# Side-chain choices in a nanobody against DsrE

The starting design is a 124-residue nanobody that sits against the sulfur reduction protein DsrE from Nitrospirota. Its CDR2 loop lies mainly on the target's strands, while CDR3 reaches across a neighboring helix and loop.

Target sequence: MSRYLVVASRDIAEYKGGDSLFDLSESLGKNQGNVFLFLVENGVLCARENSHFSSRMTDLASVGIQILADDVSCRARGIRRLTPGVHFSGMDELADAIGLGFDNIYWY

Starting nanobody: QWQLVESGGGLVQAGGSLRLSCTASGRTISNDVMGWYRQTAGNEREWVASIIDGGLTRYADSVKGRFTISRDNAKNTVYLQMNSLKPEDTAVYYCAAGDQISGPYDYGEDDVSWGQGTPVTVSS

The predicted pose of the binder on its target:
Amino acid sequence: MSRYLVVASRDIAEYKGGDSLFDLSESLGKNQGNVFLFLVENGVLCARENSHFSSRMTDLASVGIQILADDVSCRARGIRRLTPGVHFSGMDELADAIGLGFDNIYWY
Amino acid sequence: QWQLVESGGGLVQAGGSLRLSCTASGRTISNDVMGWYRQTAGNEREWVASIIDGGLTRYADSVKGRFTISRDNAKNTVYLQMNSLKPEDTAVYYCAAGDQISGPYDYGEDDVSWGQGTPVTVSS
Repeated sequence: MSRYLVVASRDIAEYKGGDSLFDLSESLGKNQGNVFLFLVENGVLCARENSHFSSRMTDLASVGIQILADDVSCRARGIRRLTPGVHFSGMDELADAIGLGFDNIYWY
Repeated sequence: QWQLVESGGGLVQAGGSLRLSCTASGRTISNDVMGWYRQTAGNEREWVASIIDGGLTRYADSVKGRFTISRDNAKNTVYLQMNSLKPEDTAVYYCAAGDQISGPYDYGEDDVSWGQGTPVTVSS
């Protein structure tokens, strides 16, 4: 089974390519991939509970995509609760995940 | 109805080891974030470690390098291996299951299922 890491550092509401992040993640997950979507810096903004993107993110989680949001980035932005299906994580966990190896890493 | 049951707590000398187990009954935990918290008298529960479905682990700075969380989905069980124990590790340890139980900034405590707790005492 393939392992994919997608790292997102930009607020998808402000980035023209934001929908492609979700579409790529979904496509990789449906193609029998094990997908980790890791949100850092402004990338955590879409993961807020009740954000405009909450329904899309819940859908991604429901197809098995592991969605992680850096807790330091969240705290710096006043994010106390995440959309259901998104988990708090950290930069040490991201570094460890990269060390375990992935078939591809996509940077947004 | 389902529940989390911890075991493996006890009295141990500083420098020693203990292995905590948490077995779920009544449902499968393979899709949950599983974690361990601990609590001393007069303080709020402190996050210790967590493990997600993909096997990624996360640890509090105070236990990193000494504690290891793992899971055995076939046994519906999560473990906390505690090595190089110190007196400051003395606490009641709770198993937790939920969506947002990771990290020191876990704001989703209301959505967490808890075990009964297992006391650990580390003597000097």

Residues are numbered sequentially along each chain, without an antibody numbering scheme. In CDR2, Ile52 and Leu56 rest on target Leu68 and Phe36, respectively, and Arg58 pairs with target Asp71. CDR3 meets target Phe88 and a positively charged patch made of Arg75, Arg80 and Arg81. All structures and binding outcomes here are computed predictions, not measurements.

Each candidate is built on the current lead, the best design so far, and compared with it.

## 1. L56D + Y107W

Binder Leu56 lies against target Phe36, and binder Tyr107 against target Arg80. What happens when they become aspartate and tryptophan?

Result: The modelled interaction gets weaker, and the starting design stays. No reliable pose emerges. A charge beside target Phe36 is plausibly costly, but the two mutations cannot be judged separately.

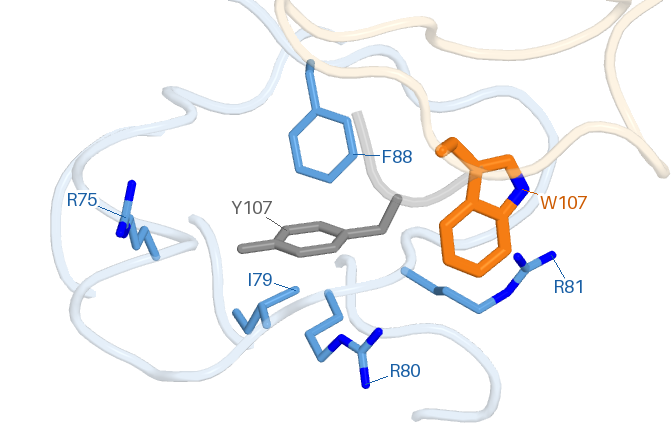
Y107W laid onto the earlier pose, with the old side chain gray, the new one orange, and target Arg75, Ile79, Arg80, Arg81 and Phe88 blue. These views use one predicted model apiece and draw its polar contacts as dashes; the text goes by what most predictions agree on, which may be fewer bonds.

## 2. P104A

Pro104 in CDR3 only grazes target Asp71. Can alanine stand in for it?

Result: The mutation is predicted to be harmful, and the binder's placement becomes uncertain. With so little contact to lose, the cost may come from freeing a backbone that proline restrains.

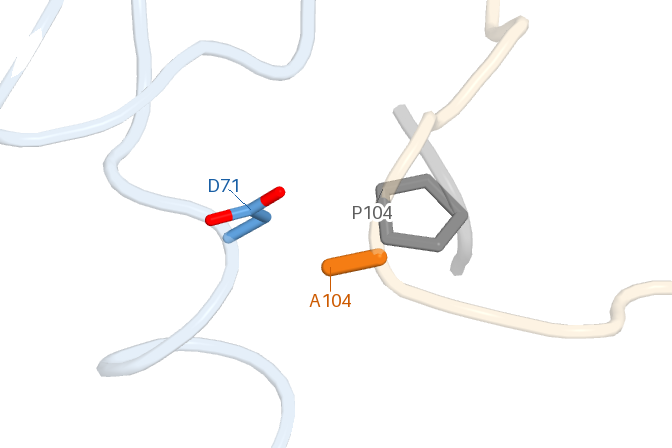
P104A beside target Asp71.

## 3. R58F

Arg58 in CDR2 forms a salt bridge with target Asp71 and leans on target Ser89 and Glu93. How does phenylalanine fare here?

Result: It is predicted to diminish binding, and no dependable complex is found. An uncharged ring cannot form the salt bridge and probably suits these acidic neighbors poorly.

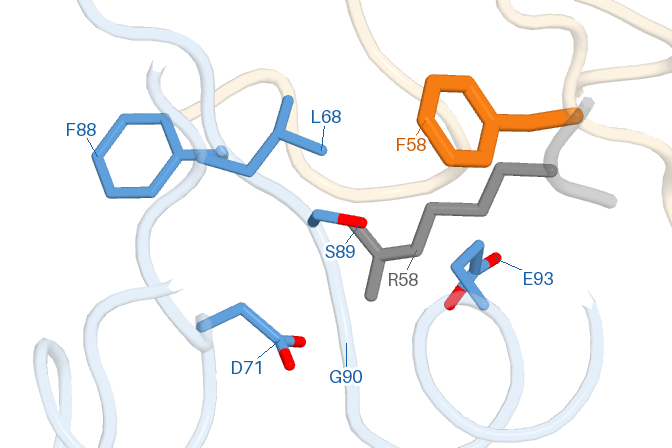
R58F among target Leu68, Asp71, Phe88, Ser89 and Glu93.

## 4. I52T

Ile52 in CDR2 makes a hydrophobic contact with target Leu68. What does the smaller, more polar threonine do?

Result: The modelled interaction gets stronger, and I52T is carried forward. Thr52 sits against target His87, which loses its contact with binder Val33. Binder Asp53 gains a hydrogen bond to that histidine, and binder Leu56 reaches target Gln66. The smaller side chain may let CDR2 settle more snugly on the strands.

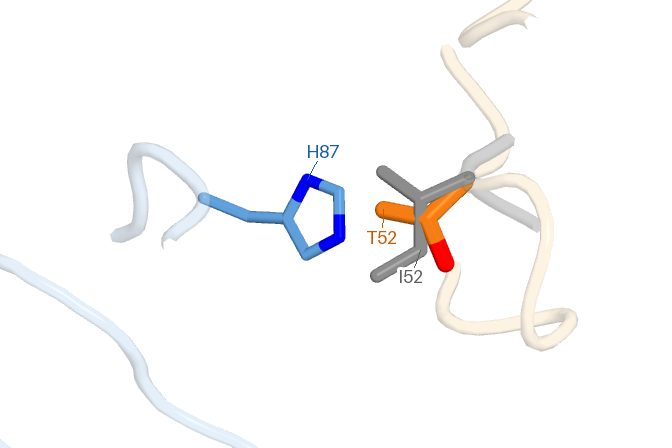
I52T near target His87, with the old binder laid onto the new pose.

## 5. G103P

Gly103 in CDR3 has no consistent contact with the target. Does exchanging flexible glycine for proline matter?

Result: Proline is predicted to boost binding and joins the current lead. It only brushes target Asp71, Arg75 and Phe88, but other contacts rearrange. Binder Pro104 now presses on target Asp71 and Arg80, and binder Arg58 on target Phe88. Meanwhile, binder Ser102 loses its packing with target Phe88, and binder Tyr105 with target Asp71 and Arg75. The ring probably helps by holding the loop in a suitable shape.

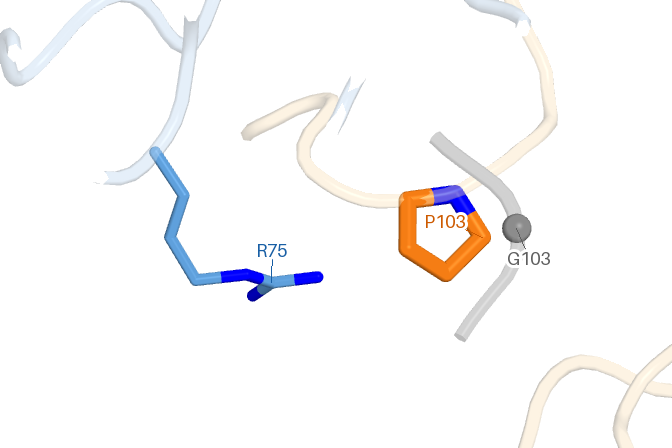
G103P beside target Arg75.

## 6. D99E + P103R

In CDR3, Asp99 lightly touches target His87, and Pro103 skims target Asp71, Arg75 and Phe88. What follows from a longer acid at 99 and arginine at 103?

Result: The modelled interaction gets much weaker, leaving no trustworthy pose. Arginine removes proline's restraint and could bring positive charge near target Arg75, though this candidate alone cannot assign the loss.

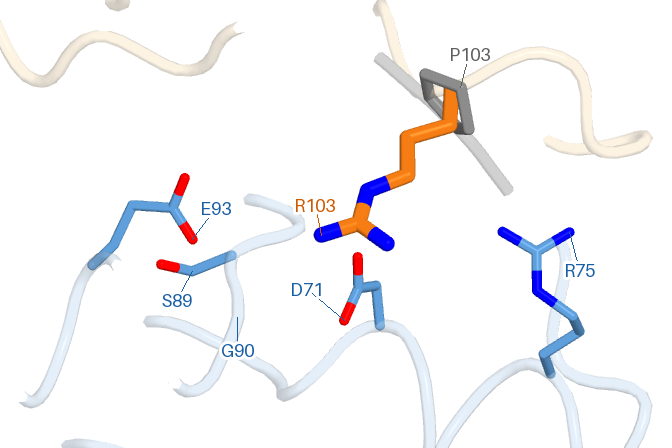
P103R laid onto the earlier pose, near target Asp71, Arg75, Ser89 and Glu93.

## 7. D99E

Binder Asp99 still lies at the edge of target His87. What does glutamate do by itself?

Result: D99E is predicted to be harmful. Glu99 makes only glancing contact with target Pro84 and His87, which does not explain the decline. The larger loss in candidate 6 suggests that P103R adds harm of its own.

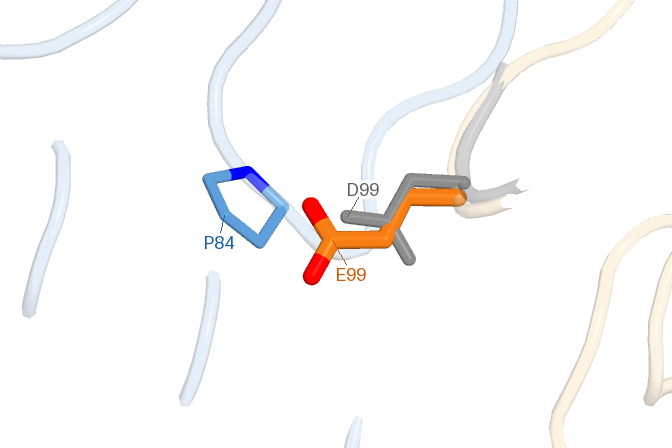
D99E beside target Pro84.

## 8. T52H

Binder Thr52 rests on target His87. How does a histidine facing that histidine perform?

Result: It is predicted to diminish binding sharply. His52 keeps the contact and binder Arg58 gains packing against target Asp71, but binder Leu56 loses target Gln66. That contact is also absent with Ile52, suggesting that larger residues keep CDR2 from settling.

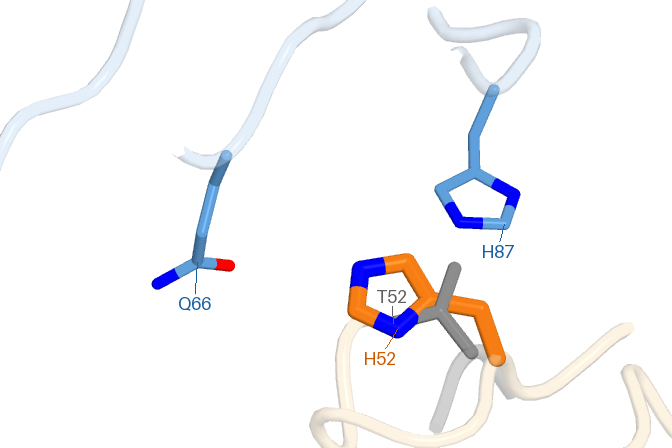
T52H with target Gln66 and His87.

## 9. L56G

Leu56 in CDR2 covers target Phe36, Gln66 and Leu68. What is the effect of removing its side chain?

Result: The modelled interaction becomes far weaker, with no clear binding arrangement. Glycine cannot cover this largely hydrophobic patch, and its flexibility may also loosen the loop.

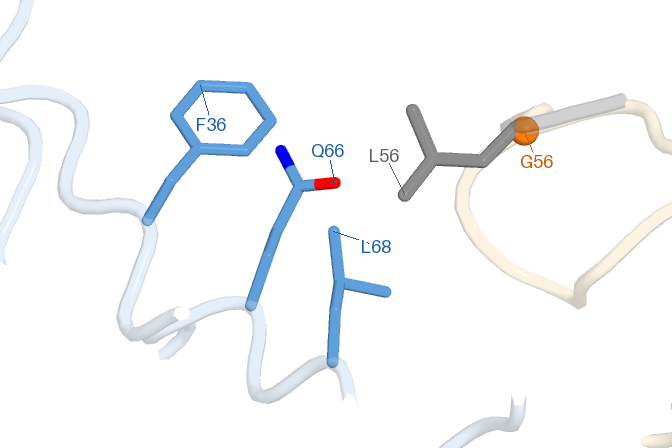
L56G facing target Phe36, Gln66 and Leu68.

## 10. Y105L

Tyr105 in CDR3 now lies against target Arg81 and Phe88. Can leucine take the ring's place?

Result: Leucine is predicted to be very harmful, and the binder cannot be placed reliably. A flat aromatic ring probably fits against arginine and phenylalanine better than a shorter, branched chain. The missing hydroxyl may matter too.

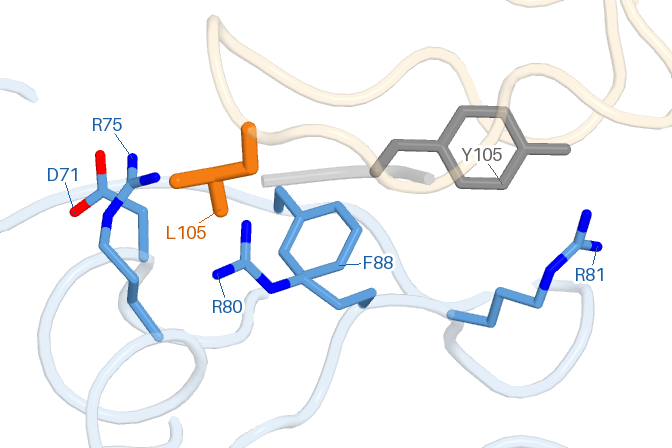
Y105L laid onto the earlier pose, among target Asp71, Arg75, Arg80, Arg81 and Phe88.

## 11. G54P + L56V

In CDR2, Gly54 just reaches target Gln66, while Leu56 spans target Phe36, Gln66 and Leu68. How do proline and valine compare?

Result: Together they are predicted to diminish binding greatly, and the pose is unresolved. Valine may be too short for the patch, or proline may distort the turn. Neither is tested alone.

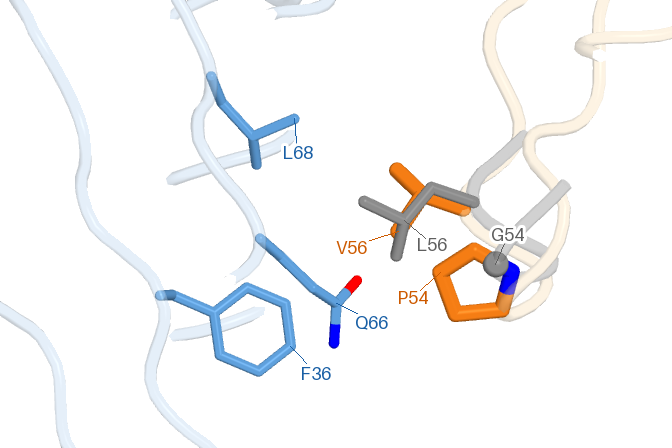
G54P + L56V with target Phe36, Gln66 and Leu68.

## 12. P103S + P104V

Binder Pro103 grazes target Asp71, Arg75 and Phe88, and binder Pro104 sits against target Asp71, Arg80 and Phe88. What if serine and valine replace them?

Result: A much weaker interaction is modelled, without a convincing pose. Losing both rings probably relaxes CDR3, although the share of each mutation is unknown.

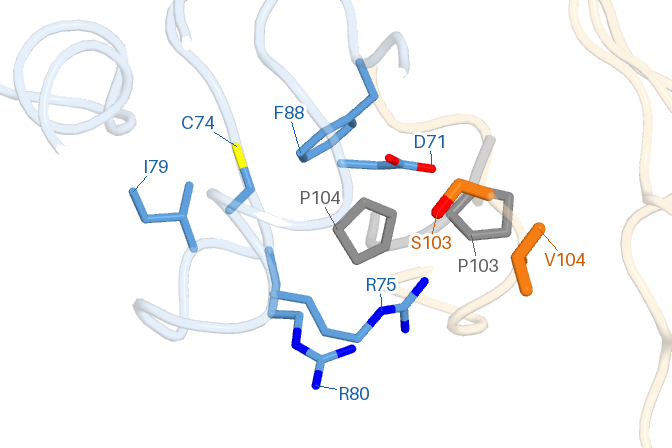
P103S + P104V laid onto the earlier pose, near target Asp71, Arg75, Arg80 and Phe88.

## 13. Y107N

In the current lead, Tyr107 of CDR3 makes only marginal contact with target Arg81. Does asparagine make a difference?

Result: The modelled interaction gets weaker. Asn107 keeps the same faint contact, so the contacts offer no explanation. The ring might help support the loop itself.

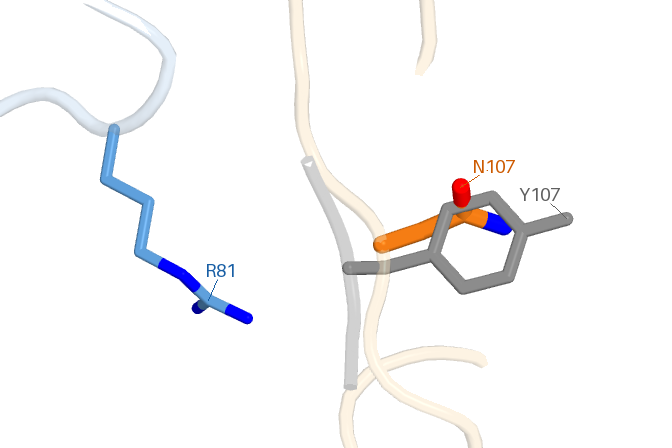
Y107N beside target Arg81.

## 14. D106Y

Asp106 in CDR3 lies against target Arg80, and its backbone hydrogen-bonds to that residue's backbone and to target Arg81. What does tyrosine do in this position?

Result: It is predicted to be highly harmful, and no settled pose appears. Although tyrosine could make the same backbone bonds, a small acid probably suits these arginines better than a bulky neutral ring.

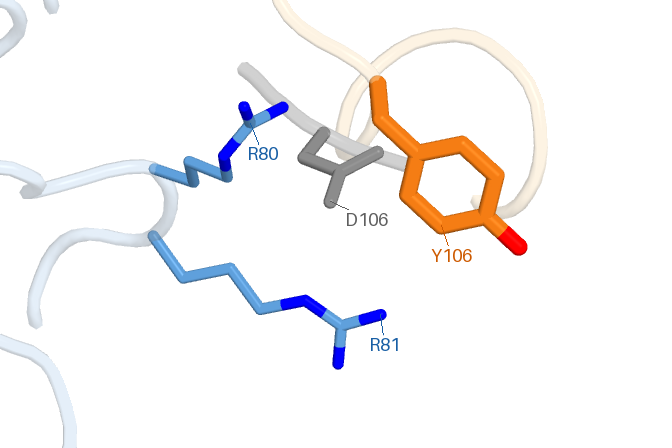
D106Y with target Arg80 and Arg81.

## 15. Y59F + P104E

Tyr59 in CDR2 brushes target Glu93, while Pro104 in CDR3 rests on target Asp71, Arg80 and Phe88. What comes of removing the tyrosine's hydroxyl and trading the proline for glutamate?

Result: The pair is predicted to be helpful, and both mutations enter the current lead. Phe59 has no lasting target contact. Glu104 lies along target Asp71, Val72 and Arg75, forming a salt bridge and a backbone hydrogen bond with Arg75.

Elsewhere, binder Asp99 gains a salt bridge to target Arg81, binder Gln100 meets target Phe88, and binder Ser102 hydrogen-bonds to target Asp71. Binder Arg58 and Tyr105 let go of target Phe88 and Arg81, respectively, and binder Asp106 loses its bond to the backbone of target Arg80. The new charge pairing plausibly outweighs repulsion between Glu104 and target Asp71, but neither mutation is isolated.

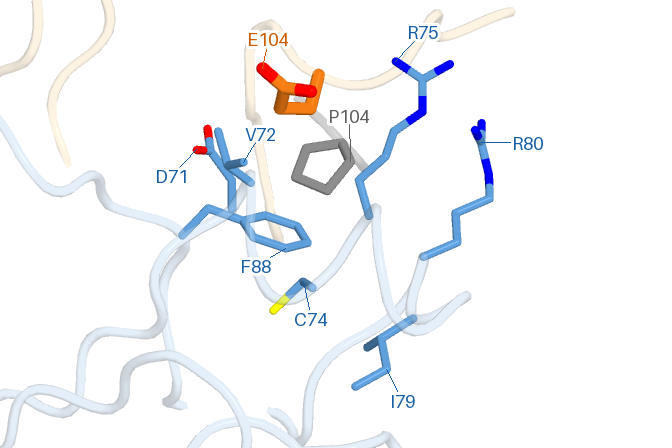
P104E among target Asp71, Val72, Arg75, Arg80 and Phe88.

## 16. D106L

Binder Asp106 now contacts target Arg80 through a hydrogen bond from its own backbone. Can its side chain be leucine?

Result: The modelled interaction gets far weaker, and the docking is uncertain. As with tyrosine, losing negative charge near the target's arginines may be responsible, or aspartate may help shape the loop.

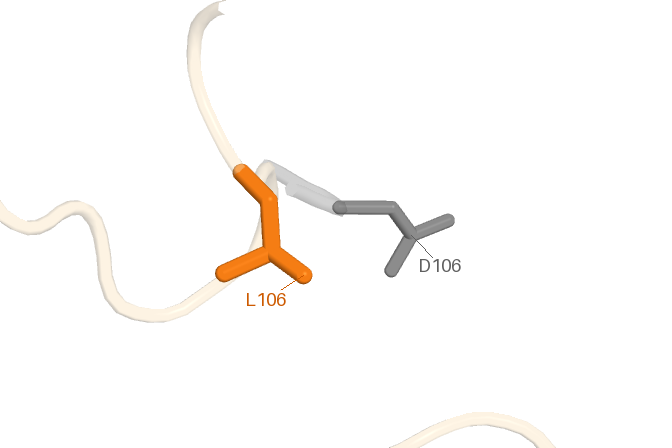
D106L, with no target residue close enough to be drawn.

## 17. D99I

Binder Asp99 now forms a salt bridge with target Arg81. How does the interface respond to isoleucine?

Result: Predicted binding is greatly diminished. Ile99 finds no steady partner, and the nanobody shifts. Binder Arg58 leaves target Asp71 and Ser89 for a salt bridge with target Asp96. Target Gln66 loses binder Leu56 but hydrogen-bonds to binder Thr52, and binder Val33 returns to target His87. The acid at 99 appears to help hold the pose.

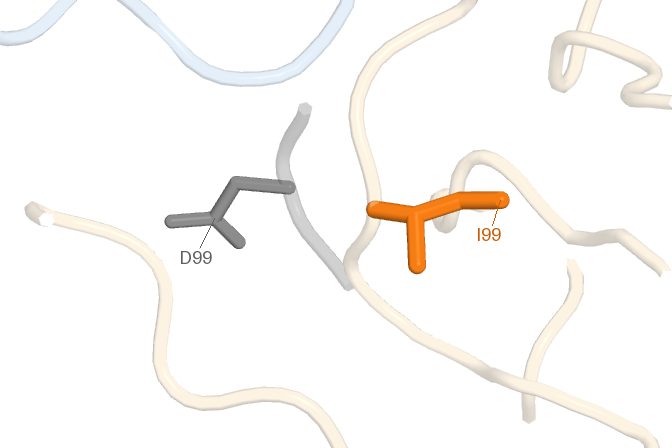
D99I with the old binder laid onto the new pose and no target residue near enough to show.

## 18. D99P + Y105R

Binder Asp99 pairs with target Arg81. Binder Tyr105 nestles against target Arg75, Arg80 and Phe88 and hydrogen-bonds to the backbone of target Arg75 and Ile79. What do proline and arginine bring?

Result: The combination is predicted to be very harmful. Pro99 scarcely reaches target His87, and Arg105 holds no stable contact. Binder Ser102 and Glu104 lose contacts with target Asp71. Binder Gln100 gains a hydrogen bond to the backbone of target Val86, and binder Asp111 a salt bridge with target Arg81. Both mutations make CDR3 less negative, which probably suits the arginine patch poorly, though either could dominate.

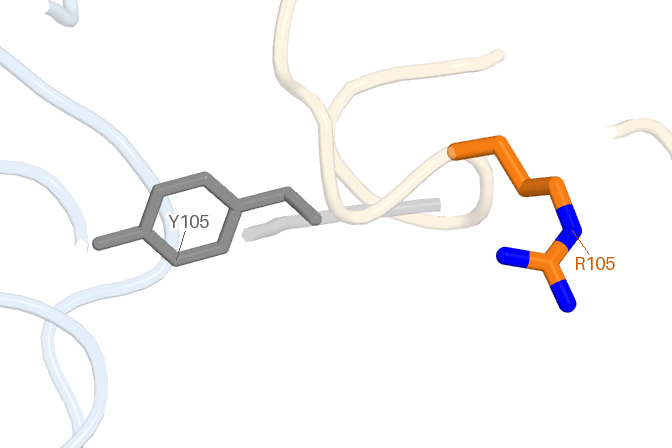
Y105R with the old binder laid onto the new pose and no target residue within drawing range.

## 19. T52N + Q100E

Binder Thr52 touches target His87. Gln100 in CDR3 lies on target Leu82 and Phe88 and hydrogen-bonds to the Leu82 backbone. How do asparagine and glutamate fare?

Result: The modelled interaction gets much weaker, with no credible pose. Charged glutamate cannot donate a hydrogen bond to a backbone carbonyl as glutamine can, and asparagine may fit less well than threonine. Either could account for the loss.

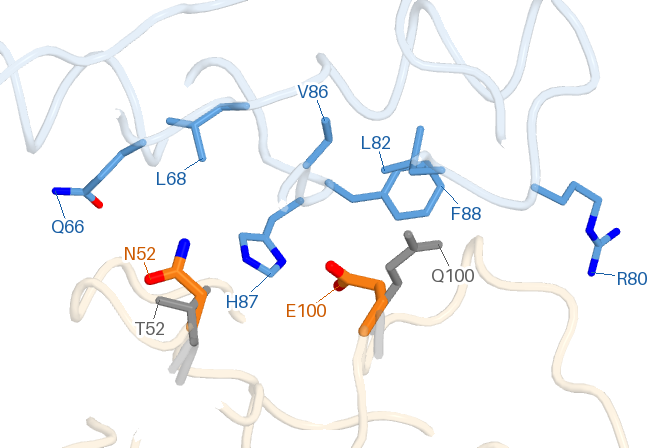
T52N + Q100E with target Gln66, Leu68, Leu82, His87 and Phe88.

## The final design and what DsrE wants

The best design overall is candidate 15, which carries I52T + Y59F + G103P + P104E. Its modelled interaction is far stronger than that of the starting design, and its interface is predicted with confidence.

Final nanobody: QWQLVESGGGLVQAGGSLRLSCTASGRTISNDVMGWYRQTAGNEREWVASITDGGLTRFADSVKGRFTISRDNAKNTVYLQMNSLKPEDTAVYYCAAGDQISPEYDYGEDDVSWGQGTPVTVSS

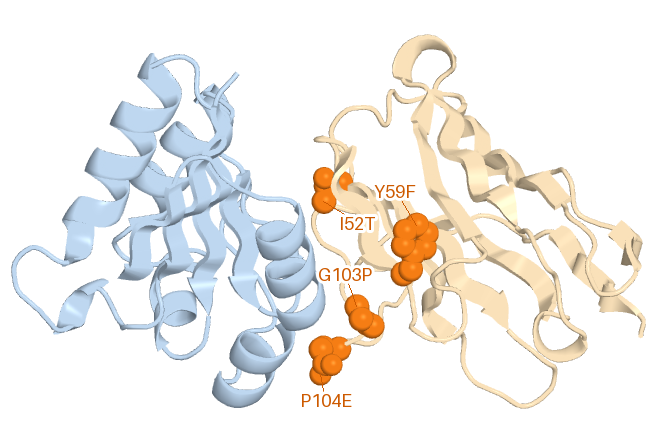
The whole final complex, with the target pale blue, the binder pale orange, and side chains that differ from the start as orange spheres.

In CDR2, the predictions favor compact threonine at 52 against target His87, a hydrophobic side chain with leucine's reach at 56 over target Phe36 and Leu68, and arginine at 58 to pair with target Asp71 and Glu93.

In CDR3, they favor a restrained, acidic loop facing the target's arginines. That means aspartate at 99 and 106, proline at 103, and tyrosine at 105 for aromatic packing and hydrogen bonds. Glutamate at 104 pairs with target Arg75, and glutamine at 100 bonds to the backbone of target Leu82, though the evidence for both comes from paired mutations.

The predictions argue against bulk at 52, trimming 56, removing the charge at 58, 99 or 106, and giving up the rings at 105 or 107. Even lengthening the acid at 99 is disfavored where it is tested. They also counsel care with lightly touching residues such as binder Pro103 and Tyr107, which may matter through the shape they give the loop.